The target is a DUF302 domain-containing protein from Fusarium oxysporum.

Target sequence: MSSSEIELTAGELKELIEMNIKALYAFDKVRLFLVKRIEEASGRVLYGAGVATFPSTAETEIFLRSSGRRFTIESALEDILEQTMVKLSKEMLFPEWCVKVLNVNIAALYASMPVTKLFVCKRGELYVAGVATPHTCGHGSVLLKGIERTTAEGALESLLDETAKELTKEMNF

Starting minibinder: MDRYQKIALLVRRRLAGQLSREELREIAVAHLLVRDFRGKRPPTEQDRADVRAEASRFFDEVMP

The two are predicted to dock like this:
């Protein structure tokens, strides 16, 4: 187990959430908001966060809202960040049907090879996904890789694009 | 045929000995979902039905 945890500041959390919001809601004027209230029974300060559209002439529509009793801004923002990451990974950027396509594209591209292995590799803050074949000497050969991305899901998406591109080249179009 | 339909056919040809006809049809549906919805919005149930209908017509025109 790790001997330390990396804590993100409110500013860093907002930056990550804003990136995810842009990916999720590209055509809407969508904003992250914070709420502060005092719990009457305890006198404690509670924080909430959410994602909503704030049009000047229409009703506000809330897309996401933090849950539970949260005693810090960071805790509320962490909850929203997690919700946006879940949405991005499952519903918008790399859902299960994308995973299915990636796997079958790899199988089709390298059908003549006895073993291929999908990998996702993290180098610093970036991820890259690729396909490799093992060697008898313990070193693998990289057969194909995508572009480095800030998330594992983004790296997988880039690899998906590369598999589609390679399959297109193999077809006599 | 567009790019994704052609890729679905290549995948079907190469994996026909490993996957059932039903699995290959579902893979074609997945390719069309990638074509239409990746990076845009989640498909609705109607969108899925429309894609399935397209995949079925396409699948029926080309026999393995």

All structures and binding effects here are computed estimates that only experiments could confirm.

## Candidate 1

Binder H31 sits in helix 2, its contacts unknown because the starting design has no reliably modelled position on the target. Does H31Y gain or lose affinity?

Result: It gains predicted affinity and becomes the reference, the design to build on and beat. Y31 rests against target V101, V104 and N105 and hydrogen-bonds to N105. Tyrosine probably suits this patch by offering a ring to the valines and a hydroxyl to the asparagine.

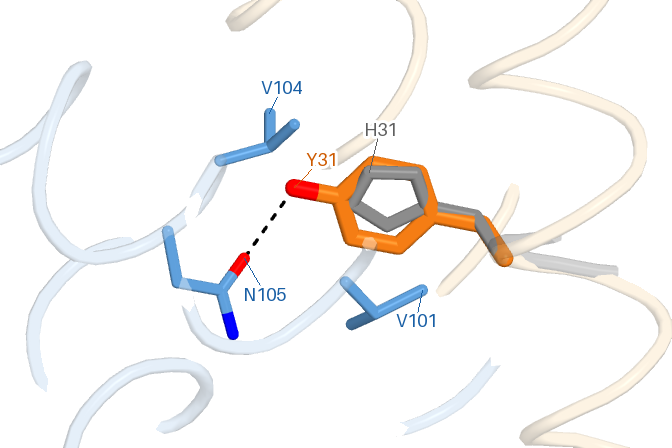
H31Y, with the old side chain gray, the new one orange, and target V101, V104 and N105 blue. These views use one predicted model apiece and draw its polar contacts as dashes; the discussion ignores those that don't recur across predictions.

## Candidate 2

Binder R3 and L10, in helix 1, respectively hydrogen-bond to target T168 and touch target L167; binder L33, in helix 2, meets target W97. Would R3L+L10W+L33F mature affinity?

Result: No, predicted affinity erodes, and the reference stays. No dependable complex emerges, and the blame cannot be divided among the replacements.

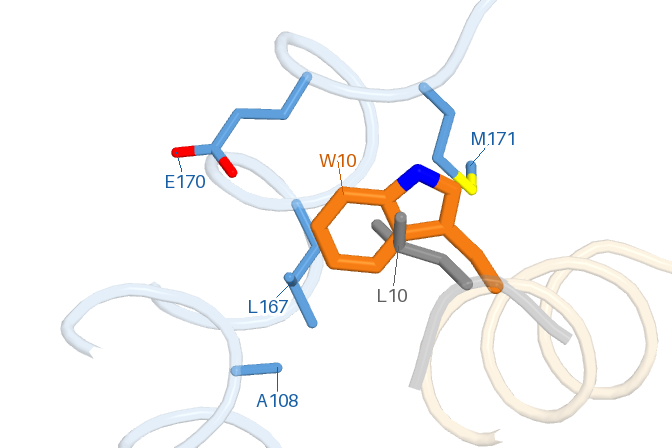
L10W beside target A108, L167, E170 and M171.

## Candidate 3

Binder L10 touches target L167. The binder's loop residue P43 lies against target W97, which R48 in binder helix 3 grazes. Does L10V+P43F+R48Y disrupt association?

Result: Yes, modelled association is severely disrupted. Valine's shorter reach or new bulk around target W97 could be responsible.

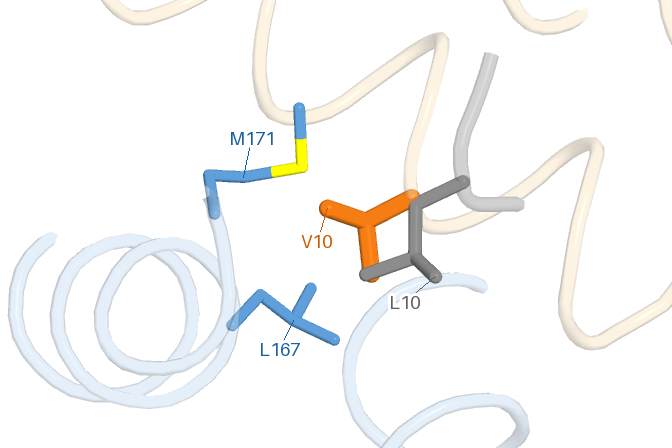
L10V beside target L167 and M171.

## Candidate 4

In helix 1, binder I7 nestles against target A164, L167 and M171. True or false: I7K strengthens binding?

Result: False; predicted binding gets much weaker. With the rest of the helix unchanged, a charge may be too costly on this hydrophobic patch.

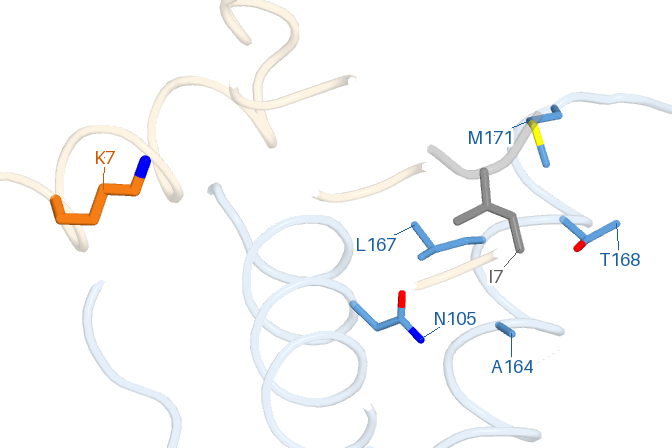
I7K overlaid on the reference pose, with target A164, L167, T168 and M171.

## Candidate 5

Binder R13, in helix 1, has no lasting target contact, while binder L33 touches target W97. What would you expect R13E+L33F to do to binding?

Result: Probably weaken it, according to the prediction. Either the charge reversal or the larger ring could be the cause.

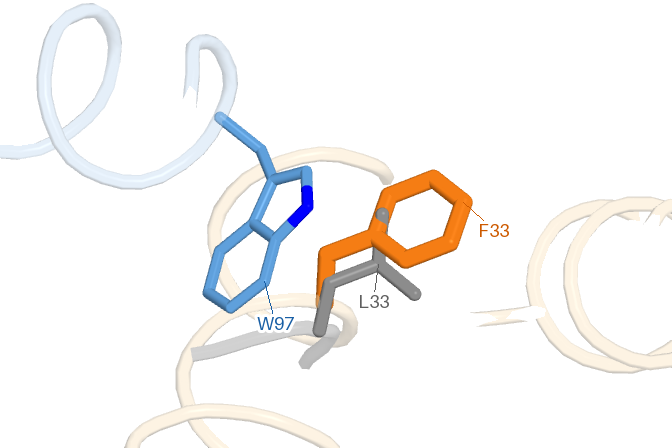
L33F beside target W97.

## Candidate 6

Along binder helix 2, I27 touches target V104, Y31 engages target V101, V104 and N105, and L33 meets target W97. Any binding penalty from I27K+Y31Q+L33E?

Result: Yes, a large predicted penalty. Making this whole face polar or charged probably removes hydrophobic packing, though no replacement is isolated.

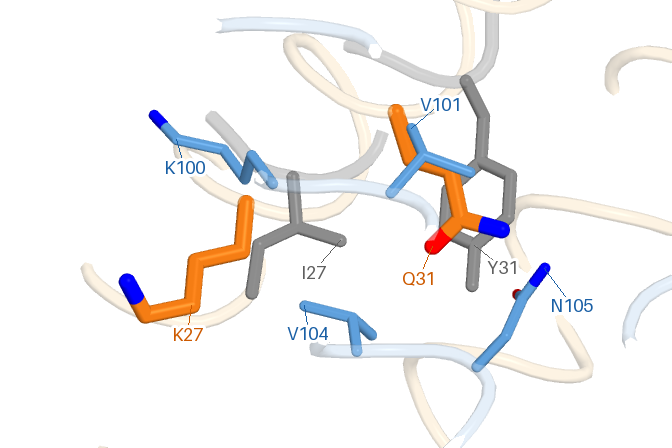
I27K+Y31Q overlaid on the reference pose, with target K100, V101, V104 and N105.

## Candidate 7

Binder L33, against target W97, now changes alone. Does L33F gain or lose affinity compared with the reference?

Result: It loses predicted affinity. Phenylalanine is also hydrophobic, so shape is the likely trouble: a rigid ring may fit this tryptophan less well than leucine does.

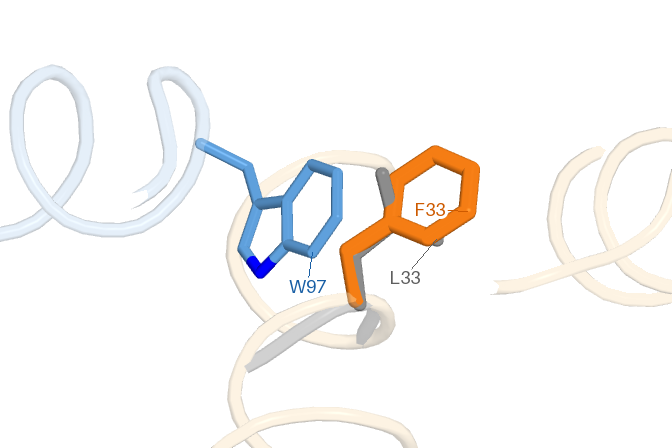
L33F and target W97.

## Candidate 8

Binder L10 leans on target L167, whereas binder L32, in helix 2, has no consistent partner. Would L10W+L32F count as affinity maturation?

Result: No, computed affinity erodes sharply. The added bulk may disturb how the helices sit, but there is no trustworthy complex to show it.

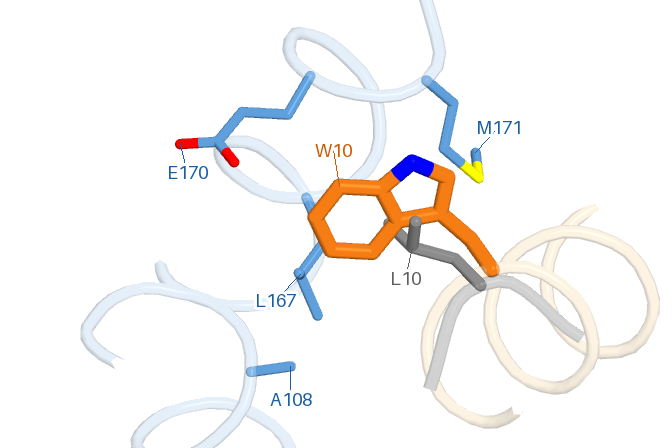
L10W with target A108, L167, E170 and M171.

## Candidate 9

Binder Y4, in helix 1, just brushes target D161. Does Y4E disrupt association?

Result: Yes, predicted association is badly disrupted. Losing so faint a contact hardly explains this; repulsion between glutamate and the target's aspartate may contribute.

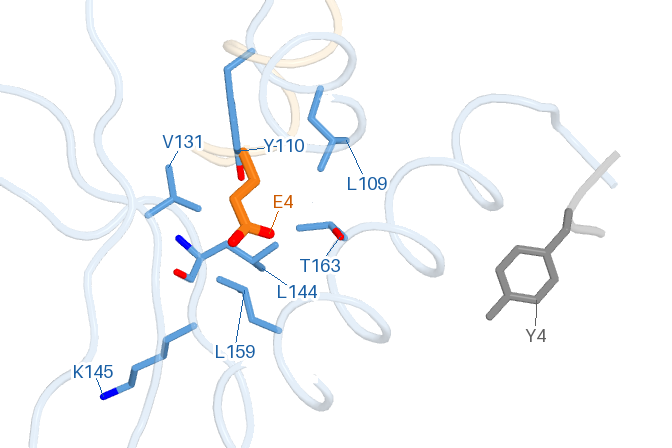
Y4E overlaid on the reference pose, with target residues including L109, Y110, L159 and T163.

## Candidate 10

Binder L33 and F37, in helix 2, touch target W97. The binder's loop residue R38 contacts target W97, C98 and E157 and forms a salt bridge with target D161. True or false: L33F+F37I+R38V strengthens binding?

Result: False; modelled binding gets far weaker. Valine cannot keep the salt bridge, and altered packing around the tryptophan probably adds to the cost.

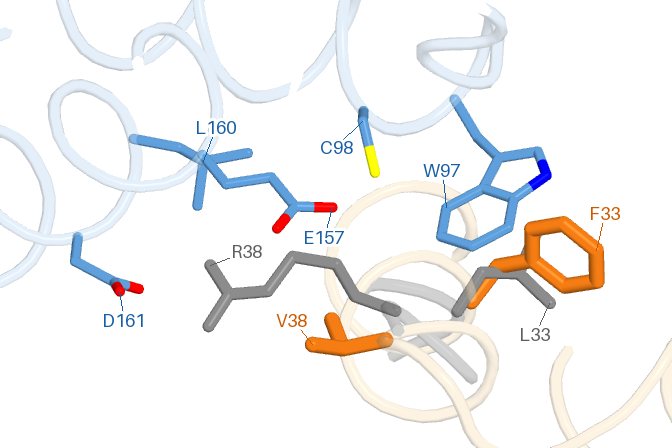
L33F+R38V overlaid on the reference pose, with target W97, C98, E157 and D161.

## Candidate 11

In binder helix 1, Y4 grazes target D161 and K6 lies along target M171. What, if anything, should Y4H+K6Y do to binding?

Result: It is predicted to weaken it greatly. These modest contacts do not explain the size of the loss.

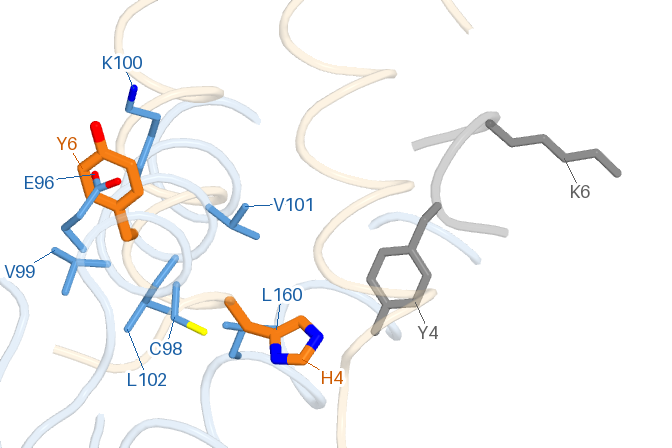
Y4H+K6Y overlaid on the reference pose, with target residues including C98, K100, V101 and L160.

## Candidate 12

Binder I27 sits against target V104. Is there a binding penalty from I27D?

Result: Yes, a heavy computed penalty. Short, charged aspartate is probably a poor partner for valine, which cannot compensate it for shedding water.

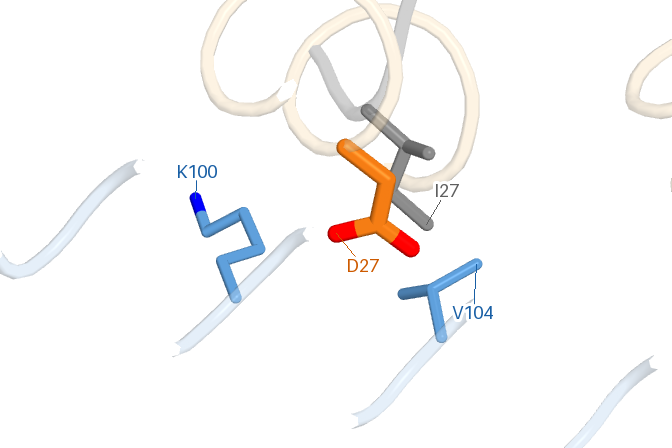
I27D overlaid on the reference pose, with target K100 and V104.

## Candidate 13

The reference still carries only H31Y. Its I7 touches target A164, L167 and M171, and its L10 touches target L167. Does I7K+L10W gain or lose affinity?

Result: It gains predicted affinity and becomes the reference. K7 keeps isoleucine's partners and hydrogen-bonds to target T168, while W10 covers target L167, E170 and M171. Binder R3 loses its bond to target T168, and binder K6 leaves target M171.

I7K alone loses heavily, so its effect depends on L10W. Tryptophan, a helical turn away, may help lysine lay its carbon chain on the patch with its charged tip toward the threonine.

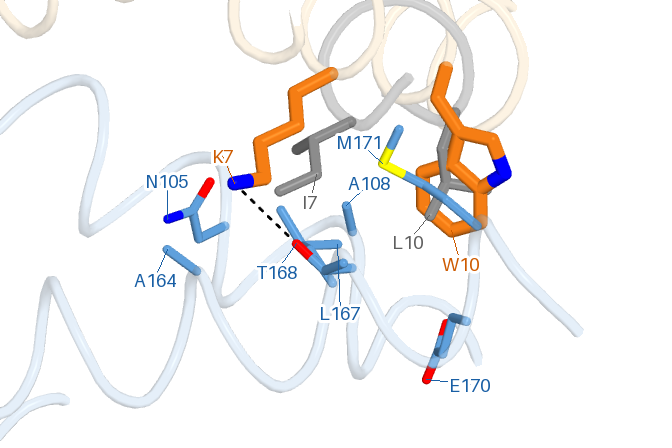
I7K+L10W with target A164, L167, T168, E170 and M171.

## Candidate 14

Binder R3 and Y4 now lack stable target contacts, and binder L33 still meets target W97. Would R3L+Y4E+L33F mature affinity?

Result: No, predicted affinity falls steeply. Y4E and L33F each lose alone on the previous reference, and their costs plausibly persist here.

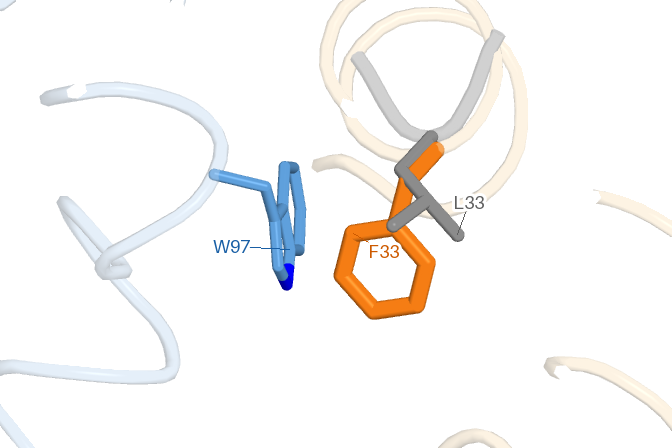
L33F overlaid on the reference pose, with target W97.

## Candidate 15

Neither R52 nor S56, in binder helix 3, keeps contact with the target. Does R52E+S56N disrupt association?

Result: No, predicted association is promoted, and both replacements join the reference. Neither new residue engages the target, but binder R48 gains a salt bridge with target E96, while binder R38 loses its packing against target C98. The benefit seems indirect, perhaps through altered charge around R48.

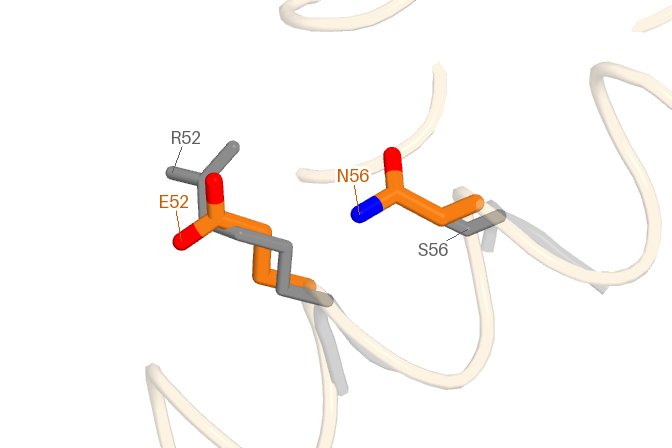
R52E+S56N, with no target residue close enough to draw.

## Candidate 16

Binder L15, in helix 1, touches target A107; binder E26, in helix 2, skims target K100; and binder R48 pairs with target E96. True or false: L15G+E26S+R48L strengthens binding?

Result: False; computed binding gets much weaker. Glycine removes a packing side chain and can loosen a helix, while the other replacements erase complementary charges. Any of these could contribute.

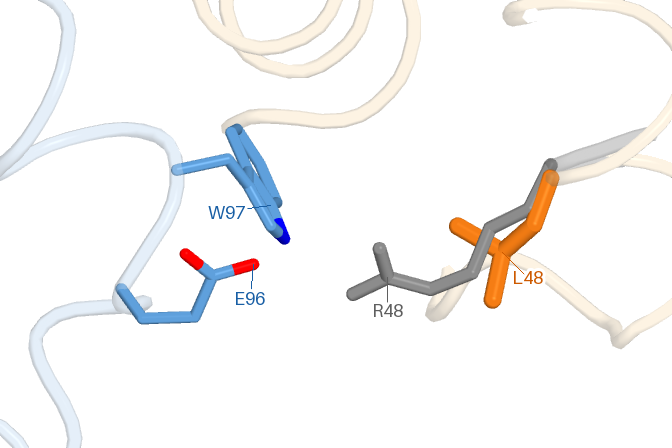
R48L overlaid on the reference pose, with target E96 and W97.

## Candidate 17

Binder R12, L32 and A55, in helices 1, 2 and 3 respectively, have no persistent target contacts. What would you expect R12M+L32F+A55G to do to binding?

Result: Probably strengthen it, by the prediction, and this becomes the reference. The new residues also stay off the interface. Elsewhere, binder W10 and L15 gain contact with target A108, and binder V11 with target L167. Binder R14 loses a salt bridge with target E170, and binder Y31 leaves target V104. The helices may settle differently, but no single replacement can be credited.

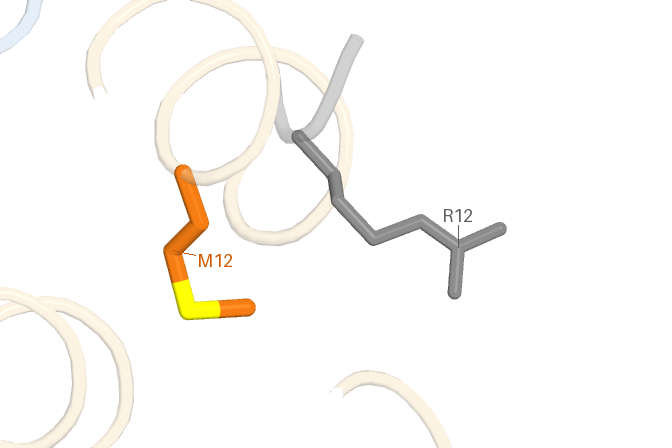
R12M, with no target residue near enough to draw.

## What this target wants

The best design is candidate 17, carrying I7K+L10W+R12M+H31Y+L32F+R52E+A55G+S56N. It is predicted to bind far better than the start, through a confidently modelled interface.

Final sequence: MDRYQKKALWVMRRLAGQLSREELREIAVAYFLVRDFRGKRPPTEQDRADVEAEGNRFFDEVMP

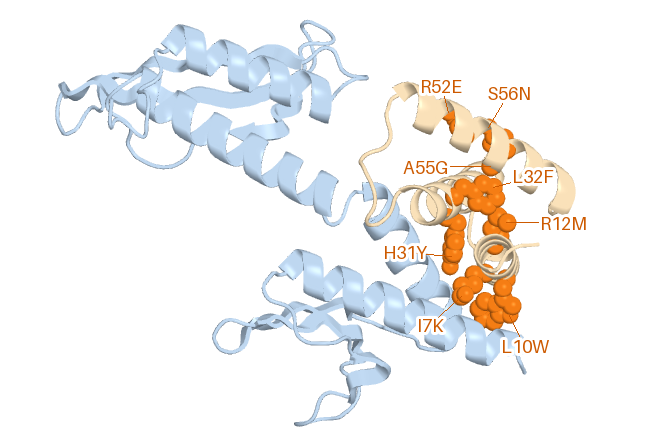
The final complex, with the target pale blue, the binder pale orange, and side chains that differ from the start as orange spheres.

The predictions favor a largely hydrophobic face with well-placed polar groups. On binder helix 1, that means K7 together with W10 over target L167 and M171, with the lysine bonding to target T168. Nonpolar binder V11 and L15 cover target V104 and A108, and binder R14 hydrogen-bonds to the latter's backbone.

On binder helix 2, they favor hydrophobic I27 against target V104, and Y31, whose ring and hydroxyl suit target V101 and N105. Nonpolar binder L33, V34, F37 and loop residue P43 gather around target W97. Opposite charges complete the interface: binder E26 with target K100, binder R38 with target E157 and D161, and binder R48 with target E96.

The predictions disfavor an acid at binder position 4 or 27, phenylalanine at 33, lysine at 7 without tryptophan at 10, and combinations that replace the salt-bridging residues. Positions away from the interface can also matter, so each replacement is best judged together with those around it.